Target: nuclear transport factor 2 family protein from Flavobacterium

Target sequence: MNKTHFDVVEDADMRLSDALVSQDVGALLHLLHPDAIYTSPHGEVFVGSRNCPASNPQLYRITRLETLERTINFFNSVAVVTAIEKREGLYMDIPFKDLYSTTRMWRFNRNWQMIAATSVII

Starting nanobody, numbered sequentially along the chain: DVQLVESGGGSVQAGGSLRLSCAASGKNSDFYVMGWFRQAPGKEREGVAAGFRVGGRTYYADSVKGRFTVSLDNAENTVYLQMNSLKPEDTALYYCAAARSTYNGRFLEETMRYWGQGTQVTVSS

This is the structural model for those sequences.
């Protein structure tokens, strides 16, 4: 296990959580690959970082996020993060509070950027 | 800004018991795993036991299974180690450690981001 890569990916994944909770779209878009793919808990597929729901905080924003579990694995230049997260927020001004099992894929190409993610409500 | 504070170390005779505790304080002190390492003089530091925040999962080194019990109080961000049937080979400096992530679900020294200063456990024969 490469400790430097572990620390950098953990930091990137934590910065993603911070960007989501603070509605920092600039930081979010910096962490995402422009062509990143997100599959929502309802099976909707969003292609492109600017199309992901969190890039539009007026429509979708997380106001509280608690990470209960985070596990990181490496496959060459790809890091796969799995997490159990409590997320609270607003979708179209309707409050939500759910528990999620999430998989996020990070790829290294000069820096680490997230290329794919999917979430399931549990 | 995160501090781990150990307590409960001391000296006992072989067969005795001790209970260690470690409280985390400071911003962002919620950890996925908290646990214990120990280092005897002239030896490398080794993992002893750990508690995981989800599912009540635990880890124990083979040398302490059945004698030591780890517990994690999520509400207090505190990990405990109940050490029973202590042996002279358990003599070591015991460190509390914590991390927000694991590599492949494993309790590994190199993934621990925060460490206590250590508390001495001495077991006389």
């Amino acid at each position: 296990m490469n400790k430097t890569h572990f620390d950098v990916v953990e930091d990137a994944d934590m910065r993603l959580s911070d960007a989501l909770v603070s509605q920092d779209v600039g930081a979010l878009l910096h962490l995402l690959h422009p062509d990143a793919i997100y599959t929502s808990p309802h099976g909707e597929v969003f292609v492109g970082s600017r199309n992901c729901p969190a890039s539009n905080p007026q429509l979708y924003r997380i106001t509280r996020l608690e990470t209960l579990e985070r596990t990181i694995n490496f496959f060459n230049s790809v890091a796969v993060v799995t997490a159990i997260e409590k997320r609270e927020g607003l979708y179209m001004d309707i409050p939500f509070k759910d528990l999620y099992s999430t998989t996020r894929m990070w790829r290294f190409n000069r820096n680490w950027q997230m290329i794919a993610a999917t979430s399931v409500i549990i | 800004d995160v501090q781990l504070v150990e307590s409960g170390g001391g000296s006992v005779q072989a067969g005795g018991s001790l209970r260690l505790s470690c409280a985390a304080s400071g911003k962002n002190s919620d950890f996925y795993v908290m646990g214990w390492f120990r280092q005897a003089p002239g030896k490398e530091r080794e993992g002893v036991a750990a508690g995981f925040r989800v599912g009540g999962r635990t880890y124990y080194a083979d040398s302490v299974k059945g004698r030591f019990t780890v517990s994690l109080d999520n509400a207090e961000n505190t990990v405990y180690l109940q050490m029973n049937s202590l042996k002279p080979e358990d003599t070591a400096l015991y460190y509390c450690a914590a991390a927000r992530s694991t590599y492949n679900g494993r309790f590994l020294e190199e993934t621990m981001r925060y460490w206590g200063q250590g508390t001495q456990v001495t077991v006389s024969s």

Every structure and binding outcome described here was predicted by computation, not measured.

## Variant 1

S101R+Y103E made the nanobody far less likely to bind, by the model. In the starting design, its CDR3 residue S101 hydrogen-bonded to target E10, while Y103 lay against target M1, F6 and F74. The variant could not be placed reliably. A bulky arginine may have crowded the serine's site, and a charged glutamate probably suited the hydrophobic patch poorly.

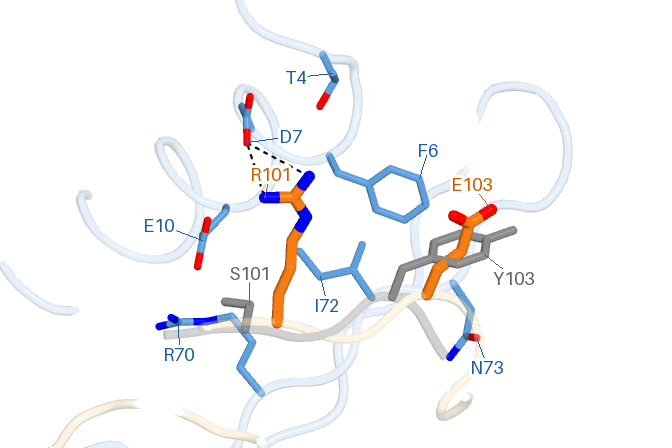
S101R+Y103E near target F6, E10, R70 and I72, with old side chains gray, new ones orange and target residues blue. Each close-up shows one of several predicted models, with close polar atoms joined by dashes; some don't hold up in repeat predictions, and the text doesn't count them.

## Variant 2

Y32S+R113A was far more likely to bind, by the model, and became the working design. In CDR1, serine kept the tyrosine's contact with target E69 and added a hydrogen bond to the target's R70 backbone. In CDR3, alanine gave up the arginine's salt bridges to target D7 and E10. Binder D30 and V54 gained hydrogen bonds to target T67 and E69, respectively. A smaller residue 32 may have let the loops settle closer to this strand, though either mutation could have contributed.

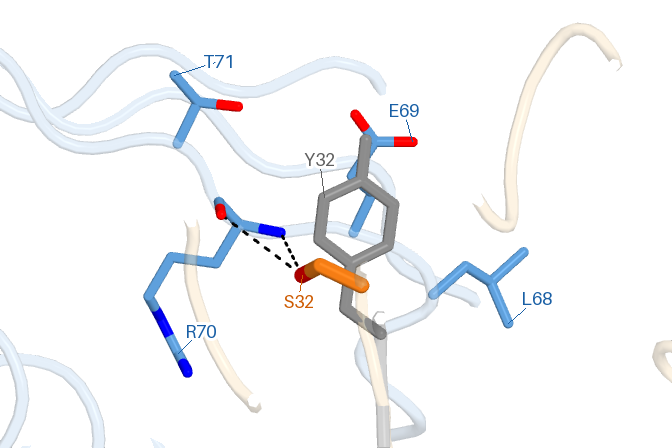
Y32S beside target L68, E69, R70 and T71.

## Variant 3

The model rated S101I+Y103E far less likely to bind than the working design. No dependable complex emerged. Isoleucine lacked the hydroxyl that binder S101 offered target E10, and glutamate again replaced the ring covering target M1, F6 and F74. Since variant 1 shared Y103E, the effect of changing position 101 remained unclear.

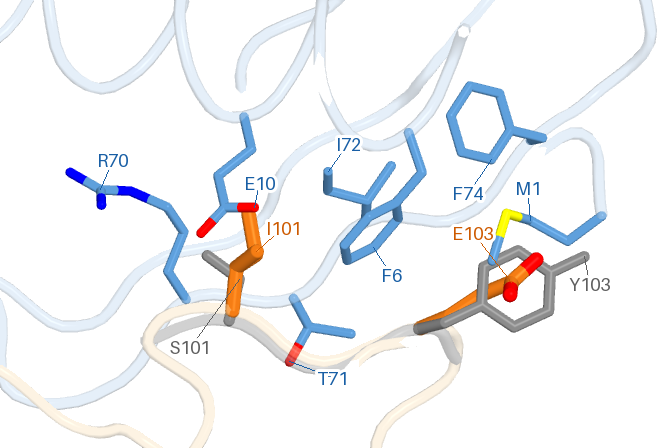
S101I+Y103E among target M1, F6, E10, I72 and F74.

## Variant 4

With S32R+T102Y, the predicted likelihood of binding fell sharply. Binder S32 had hydrogen-bonded to the target's R70 backbone, and binder T102 had paired backbone to backbone with target R70 and I72 while hydrogen-bonding to T71. The model found no convincing arrangement for the variant, perhaps because large side chains did not fit so near the strand.

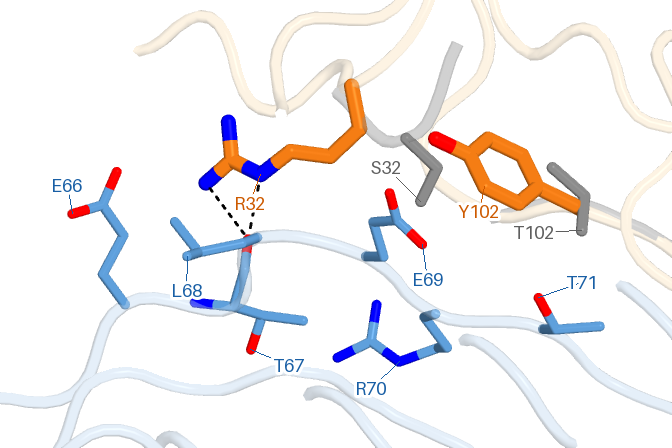
S32R+T102Y along target residues E66 to T71.

## Variant 5

F52A+T102V also left the nanobody far less likely to bind in the model. CDR2 residue F52 had only grazed target E69, and alanine made no lasting contact. Valine preserved the backbone pairing at binder position 102 but lost the hydrogen bond to target T71. Valine resembles threonine with a methyl in place of the hydroxyl, so that polar group may have mattered. Removing the phenylalanine ring could also have loosened the binder's loops.

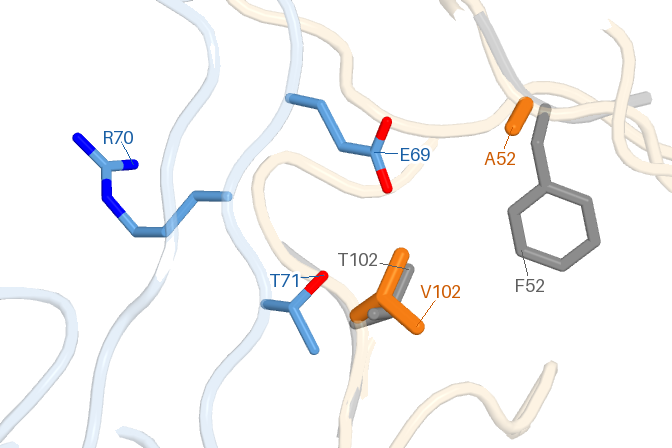
F52A+T102V near target E69, R70 and T71.

## Variant 6

By the model, F52M+T102S was less likely to bind. Methionine made fuller contact with target E69 than phenylalanine had, and serine retained both the backbone pairing and the hydrogen bond to target T71. Binder D30 lost its bond to the target's T67 backbone, but the contacts at the mutated positions did not explain the decline.

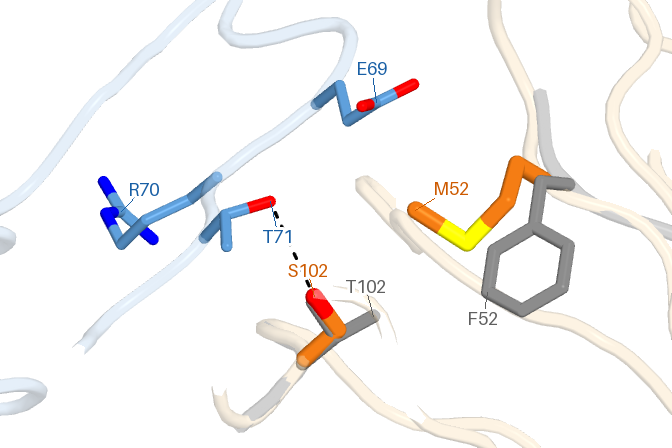
F52M+T102S next to target E69, R70 and T71.

## Variant 7

S32W+R100K came out far less likely to bind in the prediction. Tryptophan kept the serine's contacts and reached target L68, yet binder D30, R53 and V54 each lost a contact along that strand. In CDR3, R100 had rested against the target's helix at E10 and M14, forming a salt bridge with E10. Lysine only brushed target E10 and R70, so positive charge alone apparently could not reproduce arginine's fit.

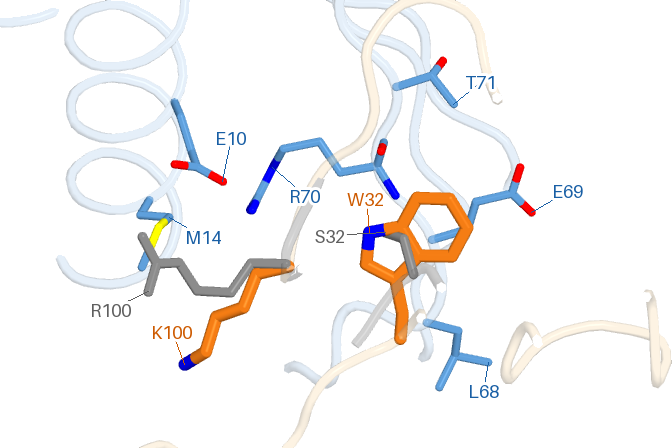
S32W+R100K with target E10, M14, L68, E69 and R70.

## Variant 8

T102I+N104L lowered the modelled likelihood of binding. Isoleucine kept the backbone pairing and touched target E69, but lost the hydrogen bond to target T71. Binder N104 had paired with the target's I72 backbone and hydrogen-bonded to N73, whereas leucine retained only a bond from its backbone to N73. This stretch of strand seemed to favor polar partners over added hydrophobic bulk.

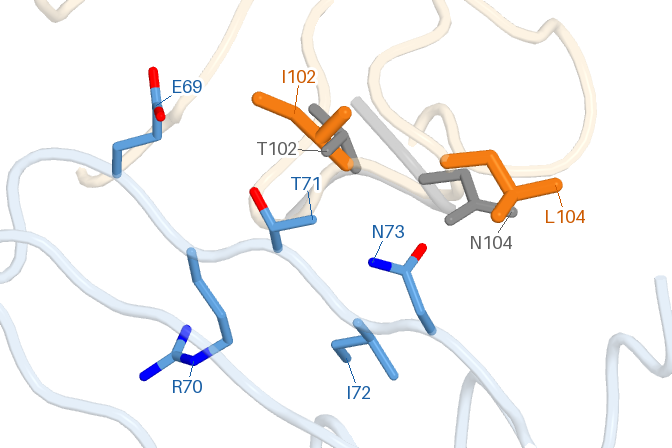
T102I+N104L along target residues E69 to N73.

## Variant 9

For N104V+E110M, the model judged binding far less likely. The complex was too uncertain to assign new contacts. Valine removed the amide that binder N104 presented to target N73, and its branching may have disturbed the CDR3 loop. Binder E110 had touched target M1 and bonded through its backbone to target K3, so its replacement could also have contributed.

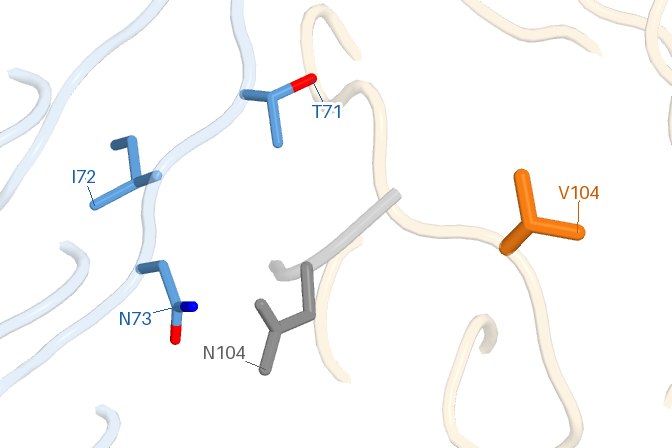
N104V, overlaid on the earlier design's pose, by target T71, I72 and N73.

## Variant 10

R53E+T102N was predicted to be far less likely to bind. In CDR2, glutamate stayed against target L68 but lost the arginine's salt bridge to target E66, bringing negative charge toward an acidic strand. Asparagine kept the threonine's hydrogen bonds and added contacts with target R70 and T71, while binder R100 lost its hold on target E10. The charge reversal and that lost hold may have outweighed the local gains.

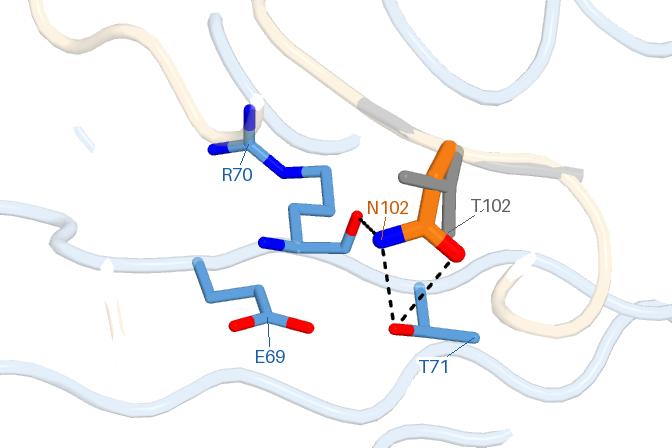
T102N facing target E69, R70 and T71.

## Variant 11

S32T+V54S made binding more likely, by the model, and both mutations were carried into the working design. Threonine gave up the serine's bond to the target's R70 backbone but spread across T67, L68 and E69. In CDR2, V54 had leaned on target L68, E69 and I84. Serine there paired with the L68 backbone and hydrogen-bonded to E69, plausibly a better match for an exposed strand and a carboxylate.

Binder D30 also moved away from the like charge of target E66 and met M14, while binder R100 gained a hydrogen bond to target R70. The gain came despite the loss of binder R53's salt bridge to target E66.

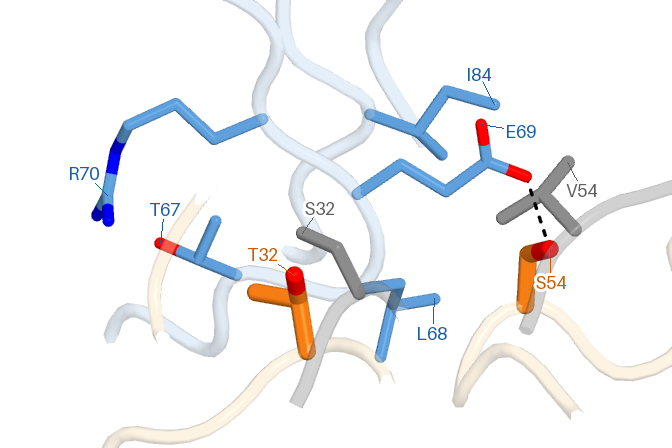
S32T+V54S beside target T67, L68, E69, R70 and I84.

## Variant 12

Against the new working design, T32Y+N104L was far less likely to bind, by the model. It yielded no trustworthy structure of the complex. Tyrosine may have been too large for the place binder T32 occupied along target T67 to E69, and leucine could not supply the side-chain hydrogen bond from binder N104 to target N73.

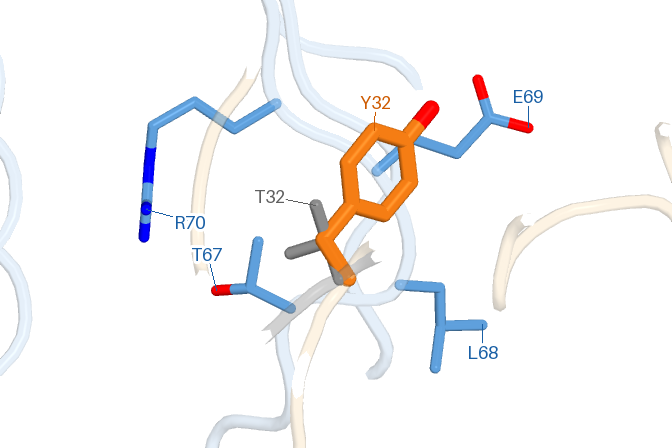
T32Y, superimposed on the earlier design's pose, near target residues T67 to R70.

## Variant 13

The predicted chance of binding dropped steeply with F52L+G105K. Binder F52 had lain against target E69, and the backbone of CDR3 residue G105 had hydrogen-bonded to target T71. The variant's position on the target was unresolved. Glycine allows tight turns that lysine might have strained, although the loss of the aromatic ring could equally have been responsible.

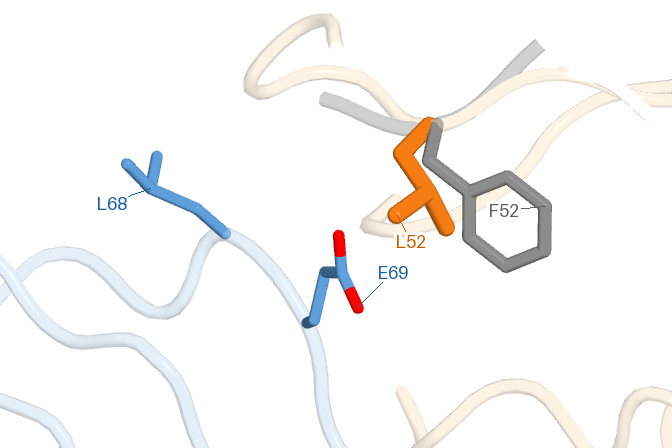
F52L, laid over the earlier design's pose, with target L68 and E69.

## Variant 14

T32Y+S54V, which restored both starting residues, was far less likely to bind according to the model. Tyrosine kept the threonine's contacts and added a hydrogen bond to target R70. Valine, however, only touched target L68, losing the serine's backbone pairing and its bond to E69. Binder D30, F52 and R100 lost contacts too, suggesting that the smaller pair had seated all three loops better.

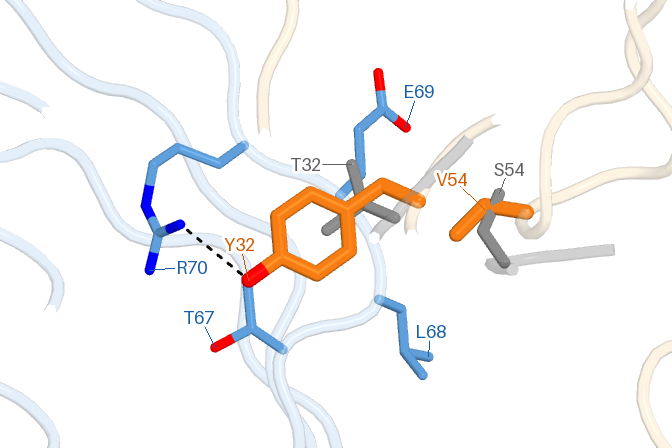
T32Y+S54V against target T67, L68, E69 and R70.

## Variant 15

The model found R53I+S54R far less likely to bind. Isoleucine scarcely reached target L68, where binder R53 had rested. The new arginine at 54 lay against target L68 and I84 and formed no salt bridge with nearby E69. The serine's hydrogen bonds disappeared, which suggested that a short polar side chain served better here than a long charged one.

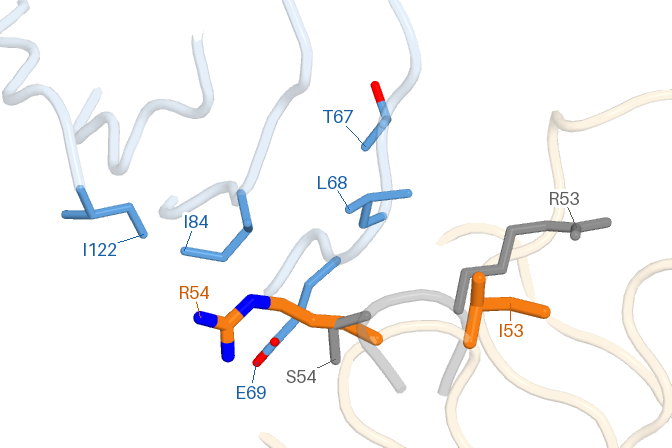
R53I+S54R near target T67, L68, E69 and I84.

## Variant 16

R100L+T102A reduced the likelihood of binding in the model. Leucine kept the contact with target M14 but lost the salt bridge to E10 and the hydrogen bond to R70. Alanine retained the backbone pairing with target R70 and I72 without the threonine's side-chain hydrogen bonds. That surviving pairing may have limited the decline.

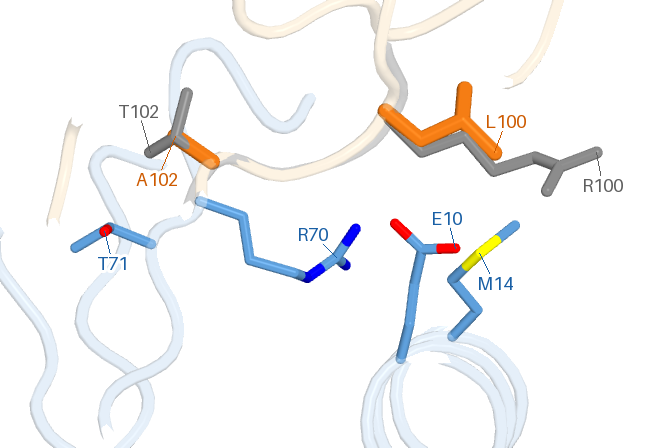
R100L+T102A with target E10, M14, R70 and T71.

## Variant 17

With S54N+Y103E, the nanobody was far less likely to bind, by the model. Asparagine still hydrogen-bonded to target E69 but lost the backbone pairing with L68. Glutamate touched only target F6, leaving M1 and F74 without the tyrosine's cover. All variants carrying Y103E fared badly, consistent with a preference for a hydrophobic ring, though it was never tested alone.

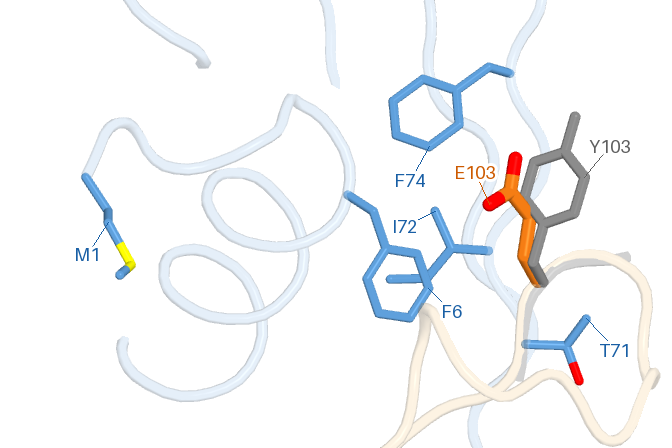
Y103E amid target M1, F6, I72 and F74.

## Variant 18

T32Y+R100H was modelled as far less likely to bind. Tyrosine contacted only target E69, and binder S54 lost its backbone pairing with target L68. Histidine, shorter than arginine and mostly uncharged, kept the contact with target M14 but lost E10 and R70. The binder's grip on both strand and helix appeared to loosen.

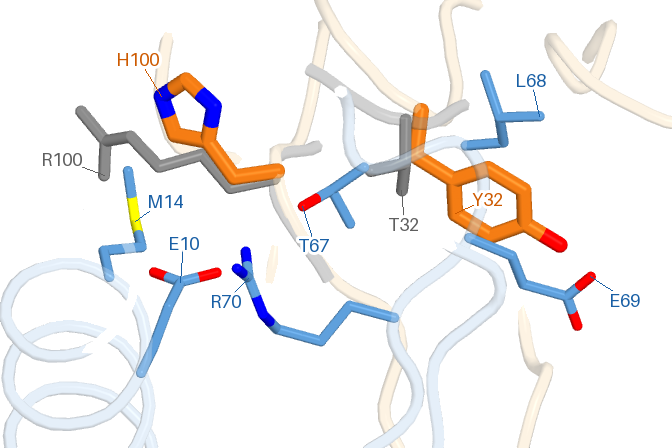
T32Y+R100H near target E10, M14 and T67 to R70.

## What the predictions favored

The best design was variant 11, which differed from the start by Y32T+V54S+R113A. It had a confidently predicted interface and was far more likely to bind than the starting nanobody, by the model.

Final sequence: DVQLVESGGGSVQAGGSLRLSCAASGKNSDFTVMGWFRQAPGKEREGVAAGFRSGGRTYYADSVKGRFTVSLDNAENTVYLQMNSLKPEDTALYYCAAARSTYNGRFLEETMAYWGQGTQVTVSS

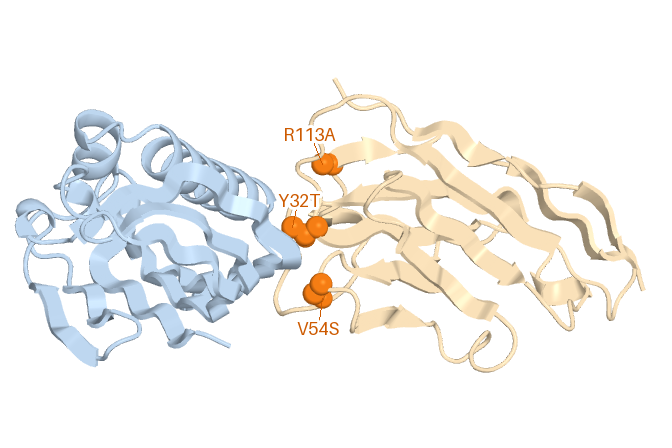
The final complex, with the target pale blue, the binder pale orange and side chains that differ from the start as orange spheres.

Mutations came in pairs, so preferences at single positions remained inferences. Along the target's strand from T67 to N73, the predictions favored backbone pairing supported by compact polar side chains: threonine or serine at binder position 32, serine at 54, threonine at 102 and asparagine at 104, with glycine at 105. Binder F52 and R53 lined the same strand, and R57, never mutated, formed a salt bridge with target E69.

On the target's helix, the predictions favored binder R100 spanning E10 and M14, a small hydrogen-bonding S101 next to E10, and aromatic Y103 over the patch of M1, F6 and F74, flanked by binder E110 and T111. The salt bridges from binder R113 to the helix and from R53 to target E66 appeared dispensable.

The predictions argued against bulky residues at binder position 32, negative charge at 53 or 103, replacing the arginine at 100, and trading the hydrogen-bonding side chains at 54, 102 and 104 for hydrophobic ones.